# Designing a minibinder for a bacterial RidA protein

The target is a bacterial RidA family protein.

Target sequence: MKVLPYSPYILKGNILFISGQLGINENNEIVSDDATEQFKQALKNLNNILLSTGFSKEDIVKTTIFITDESYFSQINEEFSKFFDNHKPTRTTIIVKALPKSAKVEIEAIAIK

Starting minibinder: SEEREQFEQVLQYARGLYAQKALEGKAEDDDEEFAEFLIRMFRFFGVDVSRETLDELLAEFGYTLAEVKAEFRAFAERVANR

Folding the sequences together gives this model.
């Protein structure tokens, strides 16, 4: 029953590798045209993987954020800060030409217990 | 097997999402709603499942719908209490 050429996440020992998360709902649809709403959903999807694997936000050590327009950066920072609260994982932010499903933002992460 | 591993990963992912929805008071509690939720989760992972074939898929790996629902509810309760 293996359909995808990649895994949504891989837990290897104490290290959790999380594939890039888009702002999609359960029906695999982008939730909004708004980049901020997409990012909030992407963070929720990321948190779902943490929850399902027994990890927490504080276990995240590395994030990479892809955005399609520099103008999203201020709001992305605000939502990133709200999500992680007192925790400050390392972060790279890259402005890219395009993302899958015409998404405006994507986030991947690595967590370690 | 690779099929079993992917099946278990789908359930693990769905369980986490279910728990998150339960914290928000939105978890699928009735049997048919829960079945539809699982179908969406399998389709999310590229597995084409209908309501008619869901029980067969679960049974292939040793599960019933009722067992999966009970486990998801138990997990959601553990999450809510921690």
């Amino acid at each position: 029953m293996k359909v995808l050429p990649y895994s949504p996440y891989i837990l290897k020992g104490n290290i959790l590798f999380i594939s890039g998360q888009l702002g999609i709902n359960e029906n695999n649809e982008i939730v909004s045209d708004d980049a901020t709403e997409q990012f909030k959903q992407a963070l929720k999807n990321l948190n779902n993987i943490l929850l399902s694997t027994g990890f927490s936000k504080e276990d995240i050590v590395k994030t990479t954020i892809f955005i399609t327009d520099e103008s999203y950066f201020s709001q992305i920072n605000e939502e990133f800060s709200k999500f992680f609260d007192n925790h400050k994982p390392t972060r790279t932010t890259i402005i890219v030409k395009a993302l899958p499903k015409s998404a405006k933002v994507e986030i991947e992460a690595i967590a370690i217990k | 097997s690779e099929e079993r591993e992917q099946f278990e990963q789908v359930l693990q992912y769905a369980r986490g999402l279910y728990a998150q929805k339960a914290l928000e008071g939105k978890a699928e509690d009735d049997d048919e709603e829960f079945a539809e939720f699982l179908i969406r989760m399998f389709r999310f992972f590229g597995v084409d499942v209908s309501r008619e074939t869901l029980d067969e898929l679960l049974a292939e790996f040793g599960y019933t719908l009722a067992e999966v629902k009970a486990e998801f509810r138990a997990f959601a309760e553990r999450v809510a209490n921690r």

All structures and outcomes here are model predictions, so experiments could show something different.

## 1. What do Y13->S, G16->Y and E28->N do to the starting design?

Binder Y13 rests against target I49, G16 grazes target N48, L51 and S52, and E28 sits near the like-charged target E26. The variant is a poorer predicted binder, so the start remains the incumbent. No reliable pose emerges; removing one ring and crowding in another may spoil the fit.

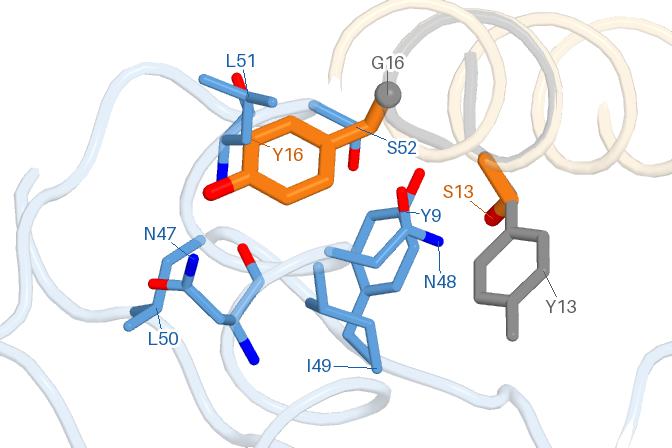
Y13->S and G16->Y overlaid on the earlier pose near target N48, I49, L51 and S52, with old side chains gray, new ones orange and target residues blue. Dashes in these pictures mark polar contacts in a single prediction; the text goes by what most predictions agree on, which may be fewer bonds.

## 2. How do E3->F, R15->Y and R40->L fare?

Binder E3 skims target M1, R15 skims target S52, and R40 forms a salt bridge with target E26. These mutations are predicted to weaken binding. The model finds no convincing pose, possibly in part because leucine cannot pair with a charge.

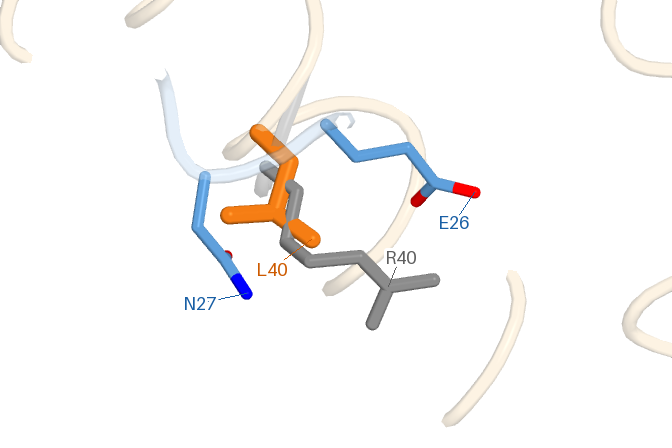
R40->L beside target E26 and N27.

## 3. What comes of L17->A and G46->E?

Binder L17 leans on target E26, while loop residue G46 has no stable contact. The pair is predicted to strengthen binding and becomes the incumbent. E46 makes a salt bridge with target K2 and lies against target L4, while A17 brushes target N48. The added charge pair plausibly helps, though neither mutation is tested alone.

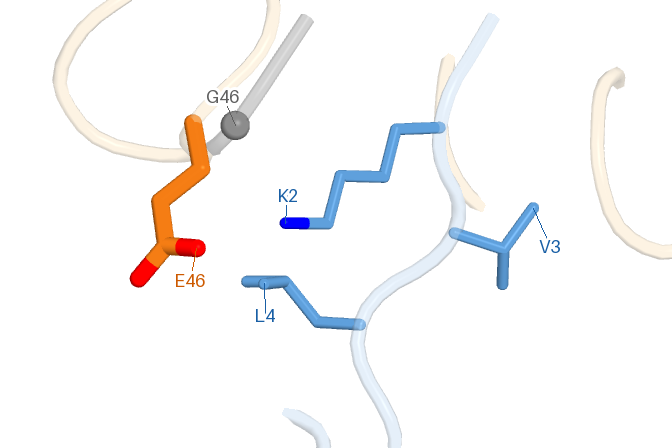
G46->E beside target K2, V3 and L4.

## 4. What about E3->F and L57->F?

Binder E3 hydrogen-bonds to the backbone of target M1, a residue L57 only grazes. The variant is inferior by the score. Both rings reach M1, and F3 also meets target V3, but this nonpolar contact may not repay the lost hydrogen bond.

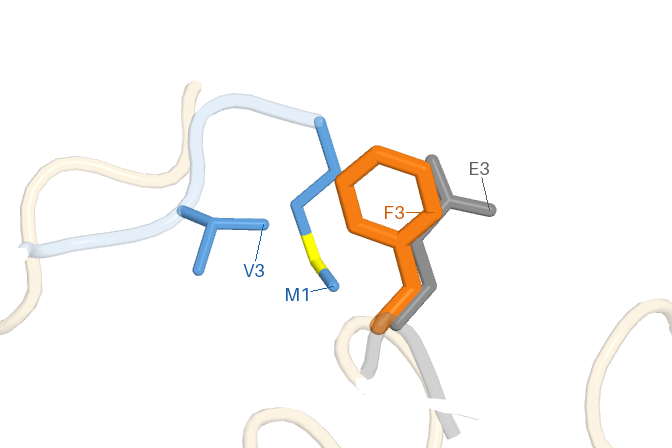
E3->F beside target M1 and V3.

## 5. Where do Q9->M, Q20->N and S50->P lead?

Binder Q9 contacts target Y9 and bonds to its backbone, Q20 meets target K44 and hydrogen-bonds to target N47, and S50 has no lasting contact. The set is predicted to be advantageous and is carried forward.

M9 covers target P8 and Y9, N20 touches target L51, and P50 stays clear. Binder N20 and Y13 both now hydrogen-bond to target N48, whose amide may be better satisfied as a result.

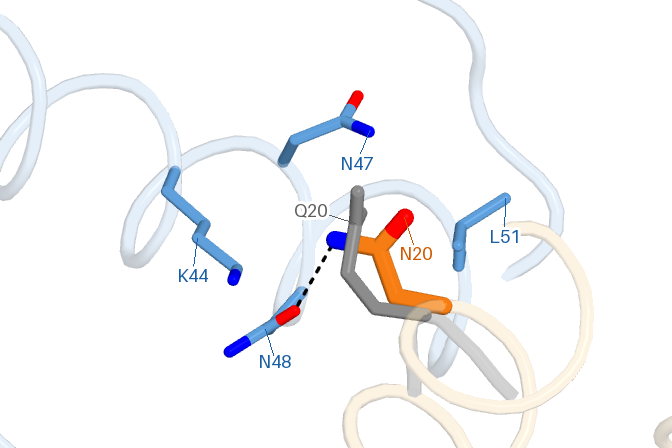
Q20->N among target K44, N47, N48 and L51.

## 6. What happens with E2->L and R15->Y?

Binder E2 and R15 lightly touch target V3 and S52, respectively. Predicted binding weakens sharply, and the incumbent stays. No dependable pose forms, a result those faint contacts do not explain.

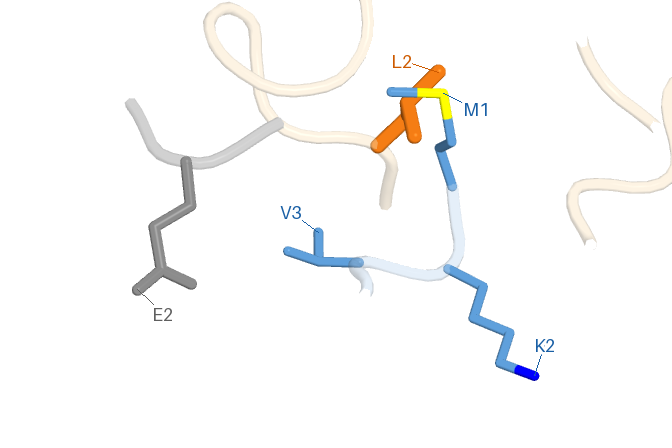
E2->L overlaid on the earlier pose near target M1, K2 and V3.

## 7. How do Q12->H, F37->N and F75->M play out?

Binder Q12 hydrogen-bonds to target Y9 and the S52 backbone, F37 grazes target E26, and F75 grazes target L51. The combination is predicted to be severely damaging. The model cannot place it with confidence; perhaps losing the phenylalanines unsettles the binder's own fold.

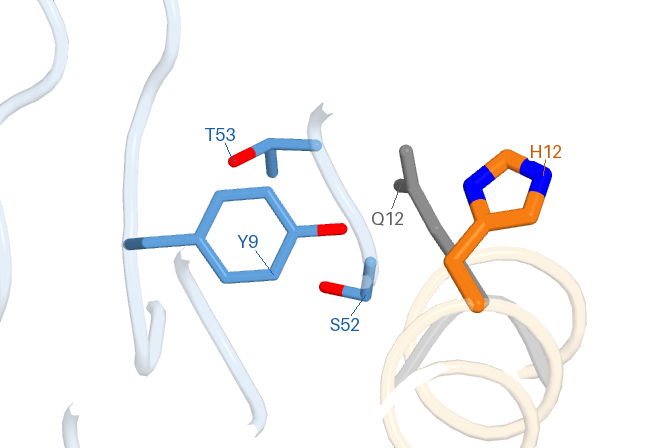
Q12->H near target Y9, S52 and T53.

## 8. What follows from E2->K, R40->K and F44->E?

Binder E2 skims target V3, R40 pairs with target E26, and F44 lies across target I24, N25 and N45. This is a poorer predicted binder than the incumbent. The new K2 meets V3, but K40 touches E26 without a salt bridge and E44 hardly reaches the target. An acid probably suits neither the nonpolar I24 nor the nearby E26.

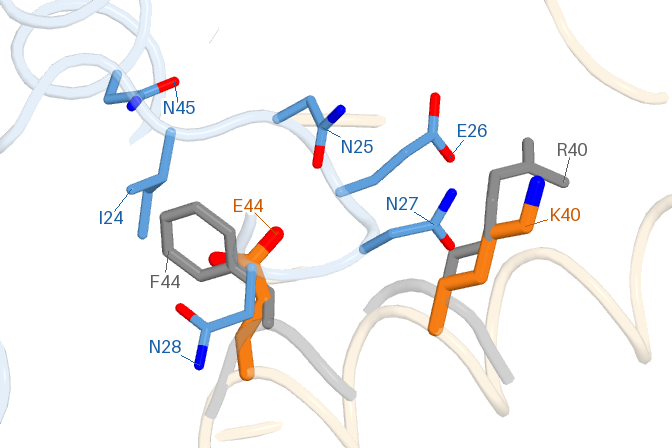
F44->E and R40->K near target I24, N25, E26 and N45.

## 9. And Q12->R with F44->R?

Binder Q12 bonds to target Y9 and S52, and F44 covers the patch around target I24. By the score, the variant is inferior. R12 retains contact with S52 but no hydrogen bonds, while R44 touches I24 and bonds to target Q21. Long, flexible arginines may fit these spots less closely.

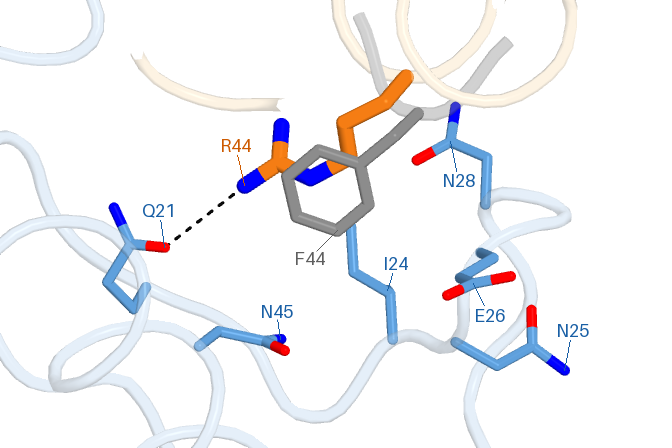
F44->R near target Q21, I24, N25 and N45.

## 10. What do M41->Q, F44->H and F45->N bring?

Binder M41 rests on target E26, F44 on the target's I24 patch, and F45 on target L4 and P8. Together the mutations are predicted to weaken binding greatly. Q41 and H44 make new hydrogen bonds around E26, but N45 scarcely reaches L4 and P8, and binder K21 loses its salt bridge to E26. The polar gains probably cannot offset these losses.

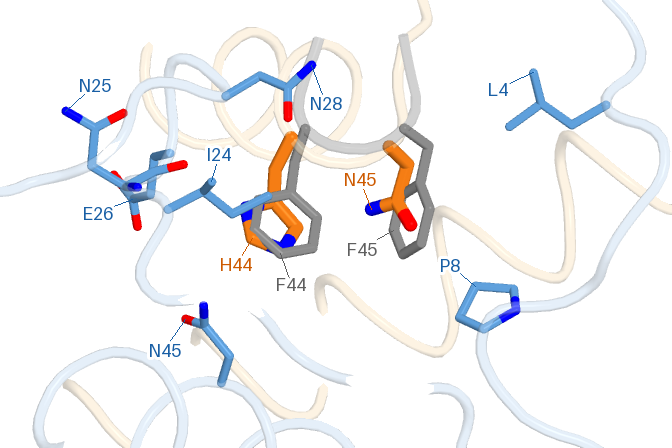
F44->H and F45->N near target L4, P8, I24, N25 and E26.

## 11. How does the design respond to Y13->H, K21->R and R40->M?

Binder Y13 bonds to target N48 and touches target I49, while K21 and R40 form salt bridges with target E26. The result is a far poorer predicted binder with no trustworthy pose. Shortening the ring at 13 and removing the charge at 40 may disturb both anchors at once.

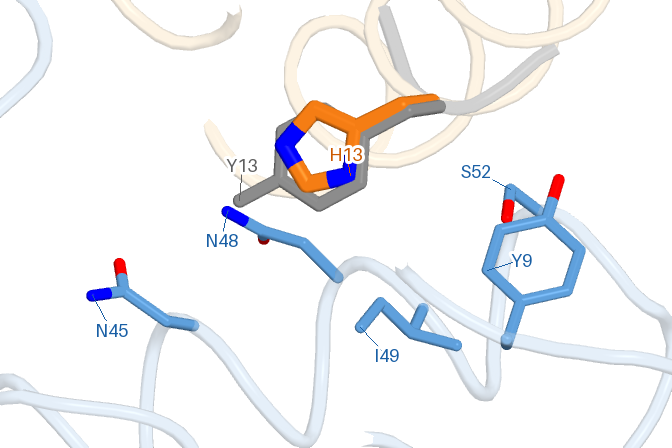
Y13->H near target Y9, N48 and I49.

## 12. What is the effect of G16->Q and E24->Q?

Binder G16 sits lightly against target N48, L51 and S52, and E24 forms a salt bridge with target K44. The pair is predicted to be damaging. Q16 presses on L51 and S52, but Q24 loses contact and binder Y13 loses its bond to N48. Bulk at 16 may displace the helix, and neutral glutamine cannot keep the charge pair.

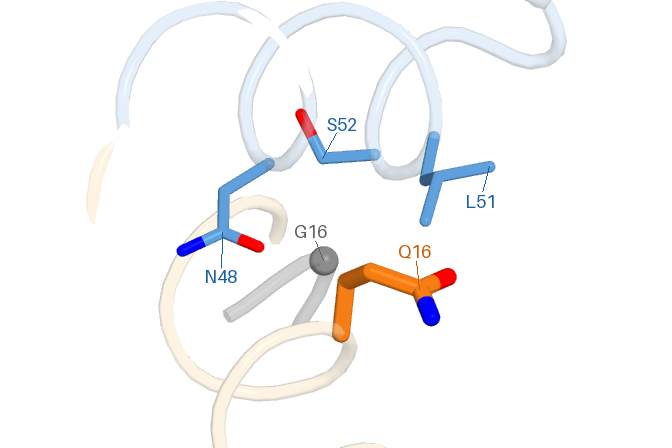
G16->Q beside target N48, L51 and S52.

## 13. What results from Q6->N, G16->H and R43->L?

Binder Q6 hydrogen-bonds to the backbone of target K2 and L4, G16 lies near target L51 and S52, and R43 bonds to target N27. The variant is far inferior by the score. Its pose is uncertain, but asparagine may fall short of the backbone, histidine may crowd the interface, and leucine's side chain cannot hydrogen-bond.

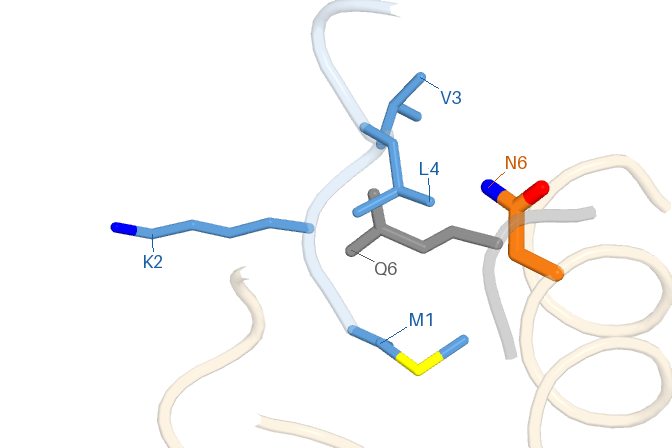
Q6->N beside target M1, K2, V3 and L4.

## 14. What do Q12->H and F75->H do together?

Binder Q12 bonds to target Y9 and the S52 backbone, while F75 just reaches target L51. The pair is predicted to strengthen binding and becomes the incumbent.

H12 preserves those bonds and also touches target T53, and H75 bonds to the L51 backbone. Histidine seems to suit both places by combining a ring with polar atoms. Round 7's loss therefore probably involved the mutations accompanying Q12->H.

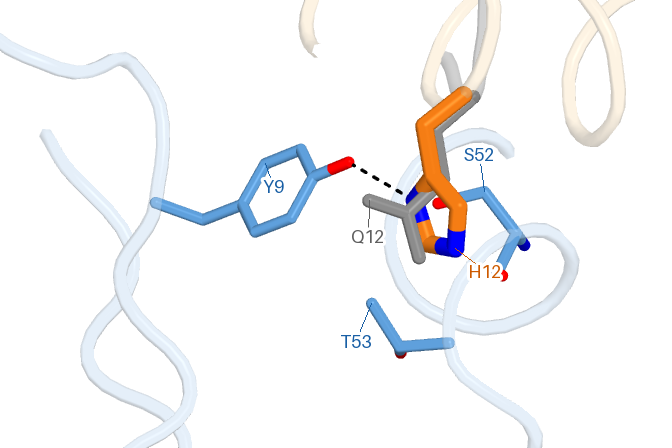
Q12->H near target Y9, S52 and T53.

## 15. What becomes of D29->T, F72->A and R73->Q?

None of these binder residues contacts the target consistently. The variant is superior by the score and takes over as the incumbent. The replacements also stay off the target, while binder N20 gains a bond to the target K44 backbone and R15 loses one to the target S52 backbone. The contacts do not clearly explain the gain.

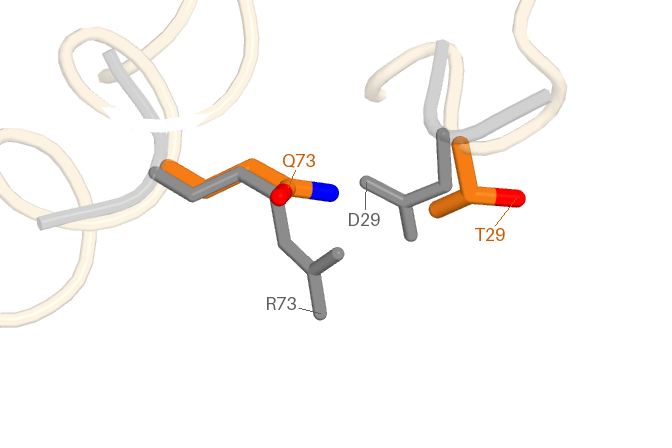
D29->T and R73->Q, with no target residue close enough to draw.

## 16. How do E2->A, F7->V and M41->Q compare?

Binder E2 rests against target V3, F7 grazes target M1, and M41 lies on target E26. The mutations are predicted to be tolerated, with about the same score, so the incumbent stays. A2 eases away from V3, V7 meets M1, and Q41 hydrogen-bonds to E26. Small gains and losses may cancel.

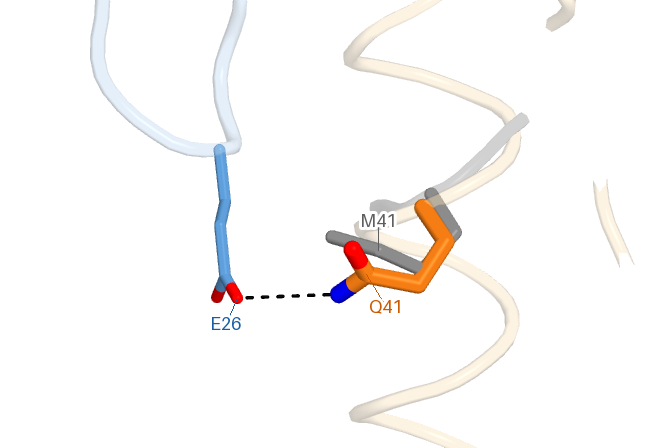
M41->Q beside target E26.

## 17. What happens under E2->L, F37->Y and F45->N?

Binder E2 touches target V3, F37 brushes target E26, and F45 covers target L4 and P8. A large loss of binding is predicted. L2 meets target M1 and Y37 meets E26, but N45 only skims P8, and binder E3 and Q6 lose their bonds to the target backbone. As in round 10, asparagine seems a poor cover for this nonpolar patch, though E2->L has also appeared in a large loss.

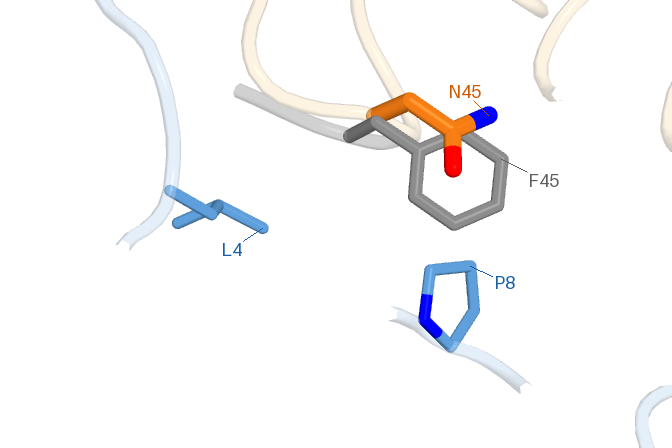
F45->N beside target L4 and P8.

## 18. Where do E3->D and A19->Y leave the design?

Binder E3 contacts target M1 and bonds to its backbone, and A19 grazes target L51. The variant is a much poorer predicted binder and is set aside. D3 loses that bond, and Y19 lies against L51 while binder N20 loses its bond to the target K44 backbone. Aspartate may be too short, and tyrosine may displace its neighbor.

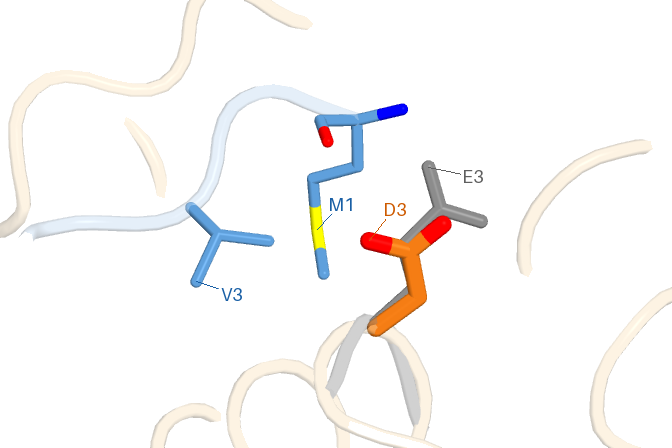
E3->D beside target M1 and V3.

## What does this target want from a binder?

The best design, a far better predicted binder than the start, carries the mutations from rounds 3, 5, 14 and 15.

Final sequence: SEEREQFEMVLHYARGAYANKALEGKAETDDEEFAEFLIRMFRFFEVDVPRETLDELLAEFGYTLAEVKAEAQAHAERVANR

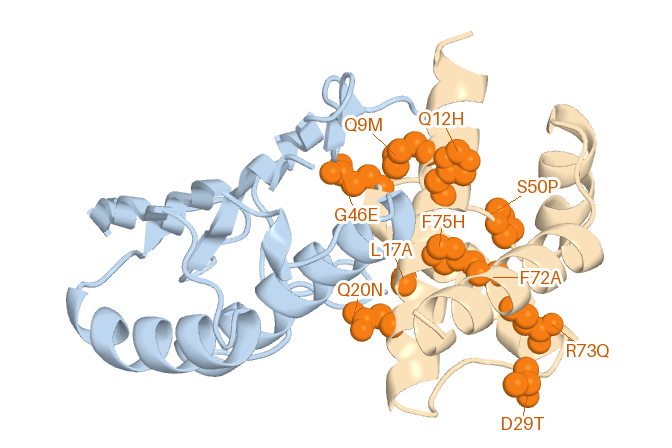
The final complex, with the target pale blue, the binder pale orange and side chains that differ from the start as orange spheres.

Mutations always came in groups, so preferences at single positions are inferences. Along the target's N-terminal stretch, the predictions favor polar side chains long enough to reach the backbone, as binder E3 and Q6 do. They also favor nonpolar cover from binder M9 and F45 over target P8, and from binder F44 over target I24.

Against the target helix bearing N48 and L51, the favored binder residues are the hydrogen-bonding Y13, N20 and H75, with small residues at 16, 17 and 19. Binder H12 also arrives with a gain, though its contacts are less certain in the final model. Charges are best matched: binder K21 and R40 with target E26, binder E24 with target K44, and binder E46 with target K2.

The predictions disfavor polar replacements for binder F44 and F45, shorter side chains at 3, 6 and 13, bulk at 16 or 19, and giving up salt bridges.